User: An arginine on a strand of my target, a DUF4878 domain-containing protein, meets both CDR1 and CDR3 of a nanobody.

Target: MKTLKSVALGVCLFLACTVAKANKISDDKSASPYFAINTYVDAVSRGKVADLESVIDKTAKFSMLRGKNLISFDKTEMVNFANENANTEQACTVTSSIVSTNTDVTVARVDMQYDGFVRSNYVTLTNTGSGWKITNVYSVFK

Starting nanobody: QVQLVETGGGLVQPGGSLRLSCTASGFTIKYADMTWYRQAPGKQRELVAVILPLGSFTNYTDSVRGRFTISRDNTKNMVYLQMNSLKPEDTAVYYCNVNDRSSWGQGTQVTVSS

What surrounds that arginine?

Reply: It is Arg66, numbering each chain sequentially rather than by an antibody scheme. The target's strands also present Phe73, Arg119 and Phe141, and a helix contributes Phe81. All structures and binding outcomes here are computed, not measured. Each candidate is made from the best design so far, the reference, and compared with it.

User: What does D33K+F57L do?

Reply: Binder Asp33 forms salt bridges with target Arg66 and Arg119, while Phe57 rests against target Phe73, Glu77 and Phe81. The pair is predicted to diminish binding sharply, and no reliable pose emerges. Lysine facing arginines suggests charge repulsion, though neither mutation is isolated.

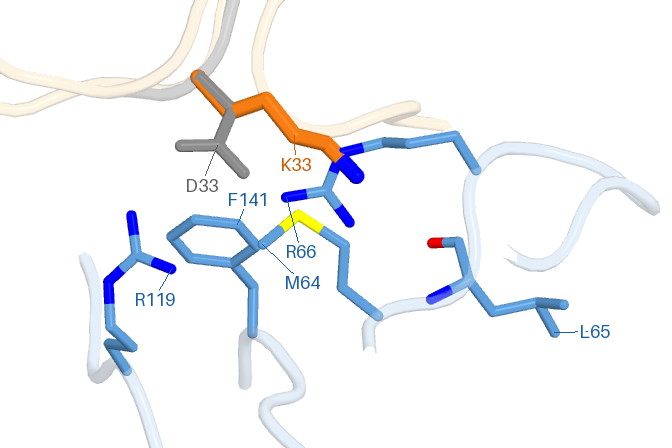
D33K is overlaid on the reference pose, with the old side chain gray, the new one orange and target residues, including Arg66 and Arg119, blue. Dashes in these pictures mark polar contacts in a single prediction; the text follows the consensus of the predictions, so the two can differ.

User: And L52V+D100E?

Reply: Binder Leu52 nestles against target Met64, Phe73 and Phe81; Asp100 touches target Arg66 and hydrogen-bonds to the Gly67 backbone. Predicted binding is greatly reduced, with no dependable placement. Both mutations preserve chemical character, so side-chain length may matter at either position.

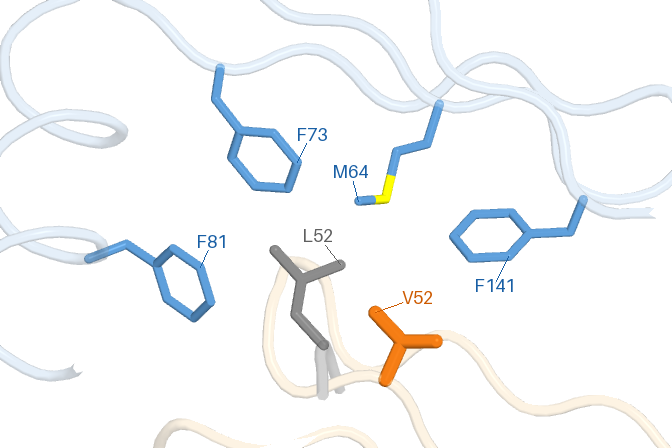
L52V is shown with target Met64, Phe73 and Phe81.

User: How about L52I+N99L?

Reply: Leu52 occupies that hydrophobic patch, and binder Asn99 lies against target Phe141. This candidate is predicted to diminish binding severely. Its pose is uncertain, so contacts cannot say whether altered branching or the lost amide is responsible.

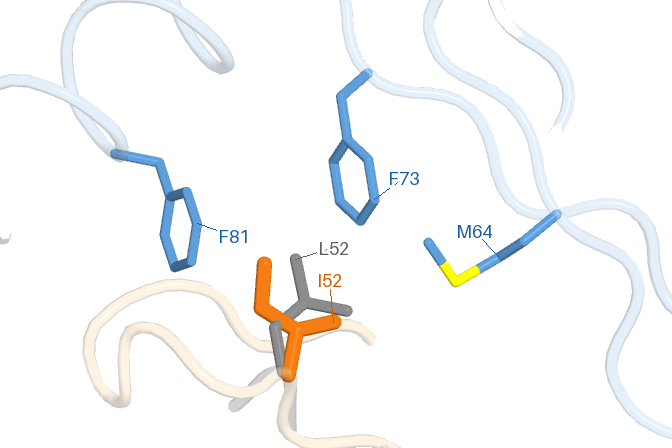
L52I is overlaid on the reference pose beside target Met64, Phe73 and Phe81.

User: What about F57M?

Reply: The binder's Phe57 ring touches target Phe73, Glu77 and Phe81. Predicted binding is greatly improved, and this becomes the reference. Methionine keeps those partners and adds target Met78, while binder Asn59 gains contact with Phe73. A flexible chain probably fits between strand and helix better than a rigid ring.

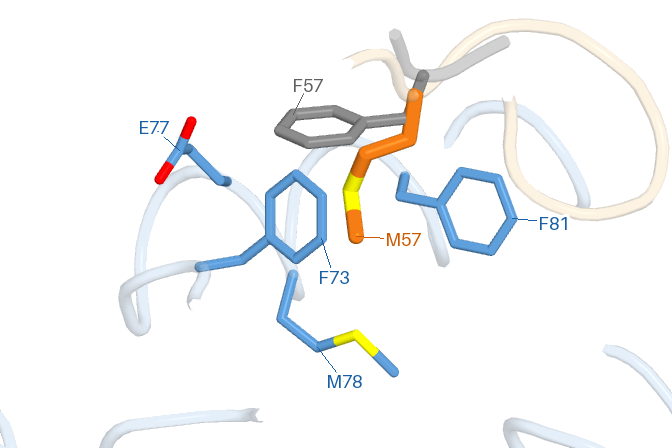
F57M is shown with target Phe73, Glu77, Met78 and Phe81.

User: What happens with D33Y+N99K?

Reply: Binder Asp33 pairs with the target arginines, and both it and Asn99 touch target Phe141. Predicted binding is much reduced, without a trustworthy pose. Removing an acid and adding a base plausibly conflicts with this positive surface.

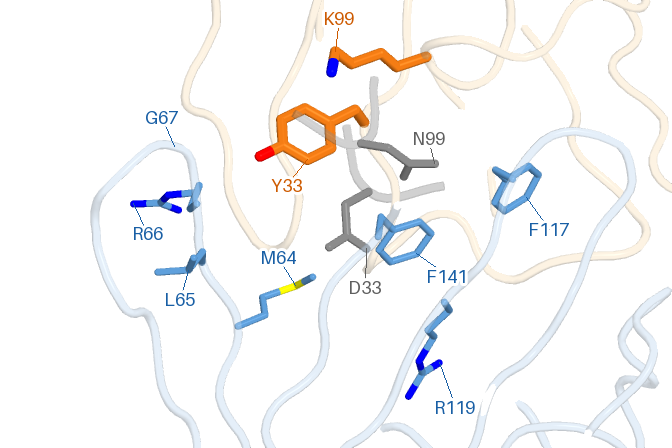
D33Y+N99K is shown with target Arg66, Arg119 and Phe141.

User: And D33N+L52I?

Reply: In the reference, Asp33 holds its salt bridges and Leu52 contacts target Met64 and Phe73. Together the mutations are predicted to diminish binding greatly. No clear pose results; lost charge, altered branching or both could explain it.

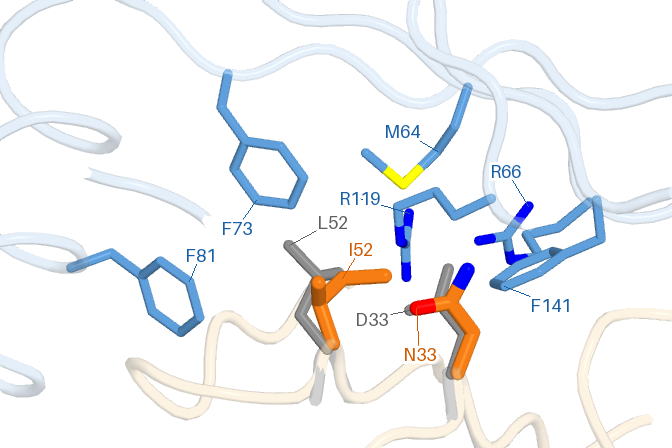
D33N+L52I is overlaid on the reference pose near target Met64, Arg66, Phe73 and Arg119.

User: What does D33G do alone?

Reply: Besides its salt bridges, binder Asp33 presses against target Arg66 and Phe141. Predicted binding is sharply reduced, and the nanobody cannot be placed reliably. This isolates position 33, although glycine removes charge and packing together and may also loosen the loop.

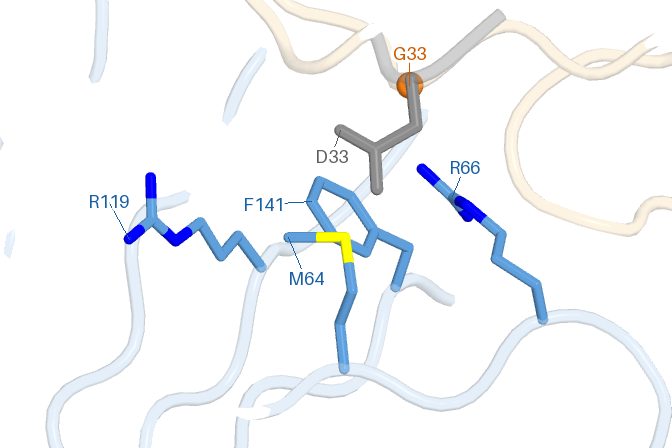
D33G is shown with target Arg66, Arg119 and Phe141.

User: How does F27L+D33N fare?

Reply: Binder Phe27 touches target Phe117, and Asp33 bridges the arginines. The combination is predicted to diminish binding heavily. Leu27 still reaches Phe117, and Asn33 still meets target Arg66 and Phe141, but the salt bridges vanish. New contacts from binder Pro53 to target Phe141 and binder Leu54 to target Phe81 do not compensate. Lost charge is the likeliest cause, though F27L may contribute.

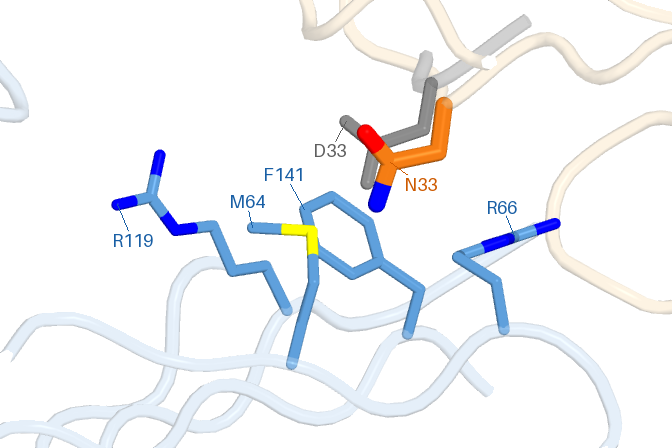
D33N is shown with target Arg66, Arg119 and Phe141.

User: What about Y31L?

Reply: Binder Tyr31 lies against target Gln90, Ala91 and Tyr114, hydrogen-bonding to the Ala91 backbone. Predicted binding is greatly reduced, leaving no credible pose. Leucine lacks both ring and hydroxyl, which probably anchor this part of CDR1.

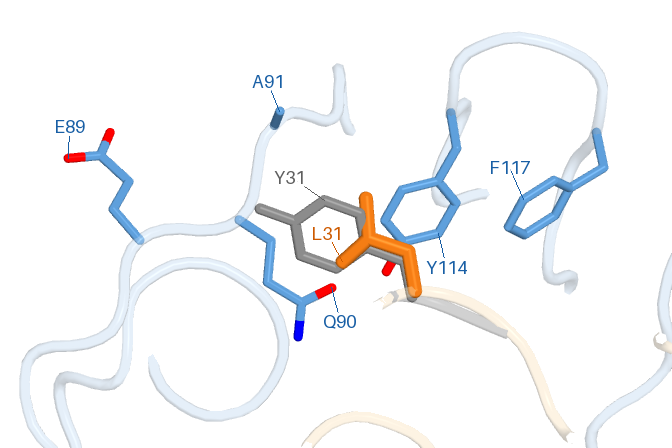
Y31L is overlaid on the reference pose beside target Gln90, Ala91 and Tyr114.

User: And L54S?

Reply: Binder Leu54 leans on target Asn85 and Gln90. The mutation is predicted to diminish binding. Serine hydrogen-bonds to Asn85, but the leucine's packing disappears, as does binder Phe27's contact with target Phe117. The new bond apparently cannot repay those losses.

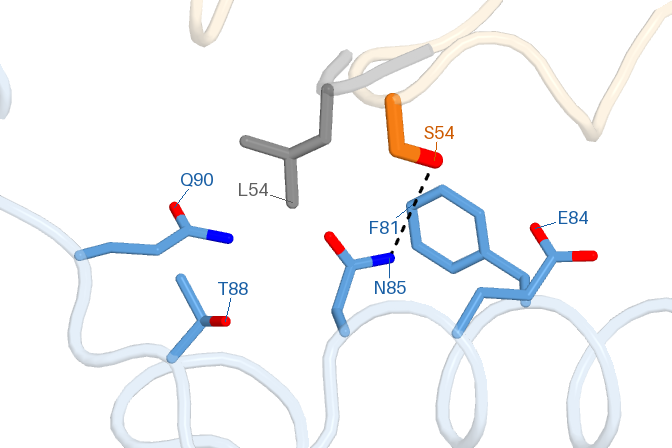
L54S is shown with target Asn85, Thr88 and Gln90.

User: What comes of M57L+R101S?

Reply: Binder Met57 contacts target Phe73, Glu77, Met78 and Phe81, whereas Arg101 only grazes target Gly116. Predicted binding is improved, and both mutations enter the reference. Leu57 keeps just Phe73 and Phe81, and Ser101 makes no lasting contact, so contacts do not explain the gain. Shedding positive charge near a basic surface might help, but neither mutation can take sole credit.

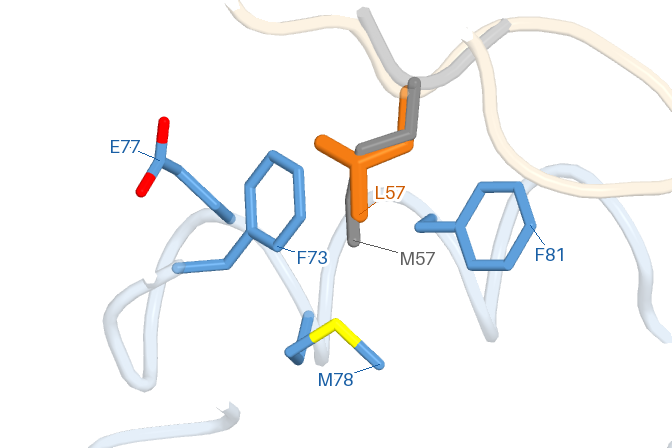
M57L is shown with target Phe73, Glu77, Met78 and Phe81.

User: How about G55R+S56G?

Reply: Binder Gly55 brushes target Phe81, and Ser56 hydrogen-bonds to target Glu84. This pair is predicted to boost binding and is carried forward. Arg55 hydrogen-bonds through its backbone to target Asn85, while Gly56 loses the Glu84 bond and only skims Phe81. Binder Leu54 and Leu57 gain contacts with target Gln90 and Glu77, respectively. The loop may settle more snugly, through either mutation or both.

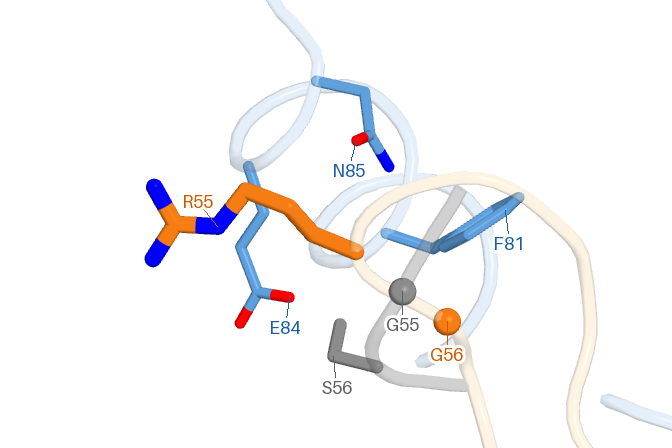
G55R+S56G is shown with target Phe81, Glu84 and Asn85.

User: What does L54V+D100L do?

Reply: Binder Leu54 now spans target Asn85, Thr88 and Gln90; Asp100 meets target Arg66 and the Gly67 backbone. Predicted binding is severely reduced, and the pose is unresolved. Valine may reach too little, or leucine may sacrifice a useful polar contact.

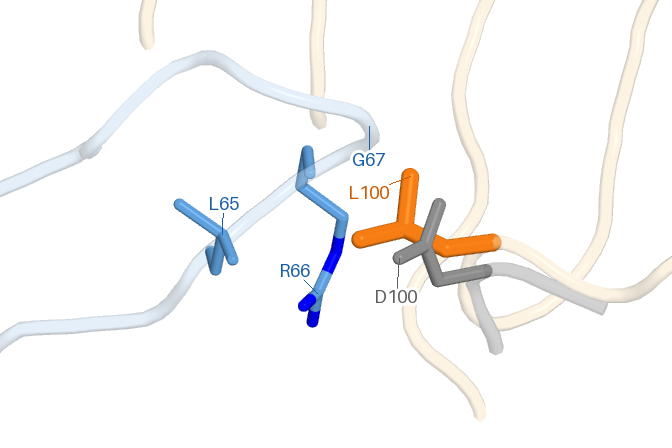
D100L is overlaid on the reference pose beside target Leu65, Arg66 and Gly67.

User: And D33Y+L57I?

Reply: Binder Asp33 pairs with the arginines, and Leu57 touches target Phe73, Glu77 and Phe81. This candidate is predicted to diminish binding greatly, with no convincing pose. Losing the aspartate could suffice, so isoleucine's own effect is unknown.

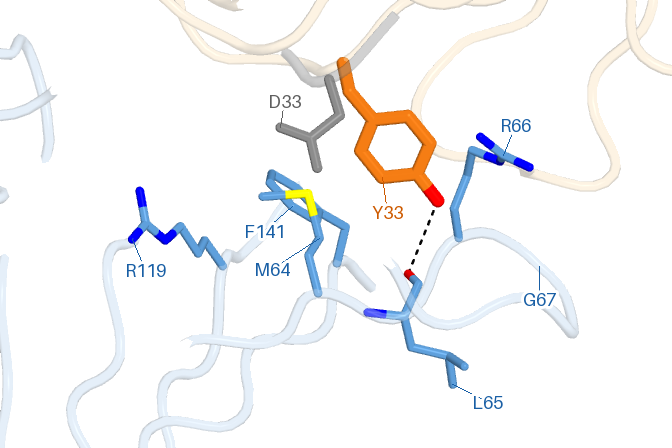
D33Y is shown with target Arg66, Arg119 and Phe141.

User: What about L57W+N59D?

Reply: Binder Leu57 sits on those same partners, and Asn59 lies against target Ile71 and Phe73. Predicted binding is much reduced. Tryptophan retains both phenylalanines but trades Glu77 for Ile71, which Asp59 now scarcely reaches. The large ring may crowd its neighbor, or a charge may suit this hydrophobic strand poorly.

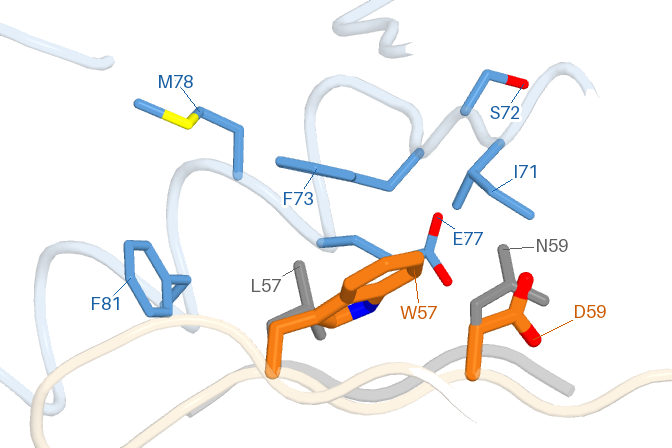
L57W+N59D is shown with target Ile71, Phe73, Glu77 and Phe81.

User: Which design is best overall?

Reply: The one carrying G55R+S56G+F57L+R101S, whose predicted binding is greatly improved over the start and whose interface is modelled with confidence.

Its sequence: QVQLVETGGGLVQPGGSLRLSCTASGFTIKYADMTWYRQAPGKQRELVAVILPLRGLTNYTDSVRGRFTISRDNTKNMVYLQMNSLKPEDTAVYYCNVNDSSSWGQGTQVTVSS

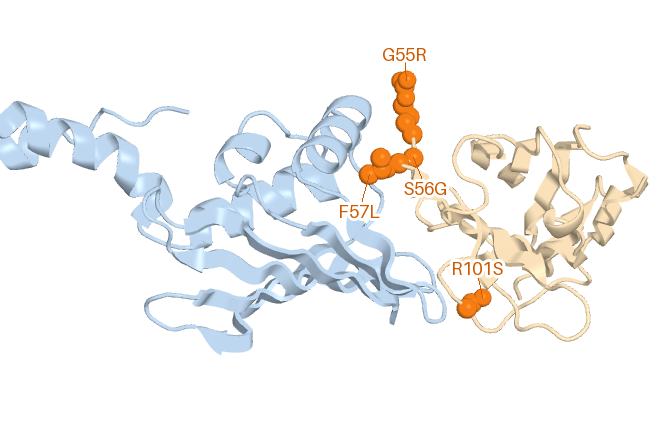
The whole final complex shows the target in pale blue, the binder in pale orange and side chains differing from the start as orange spheres.

User: So what does this target want from a binder?

Reply: The predictions favor aspartate at binder position 33, facing target Arg66 and Arg119; every candidate replacing it fares far worse. They also favor Tyr31, which combines packing with a bond to the target's Ala91 backbone, and leucine's reach at 54.

Over target Phe73 and Phe81, they favor medium-sized hydrophobic side chains: leucine at 52, and methionine or leucine at 57. Binder Asn59, Asn99 and Asp100 are worth retaining, though, like Leu52, they change only in paired mutations. Support for Arg55, Gly56 and Ser101 likewise comes from pairs.

The predictions argue against removing the charge at 33, swapping Tyr31 for leucine or shrinking 54, and more tentatively against beta-branching at 52 or a bulky ring at 57.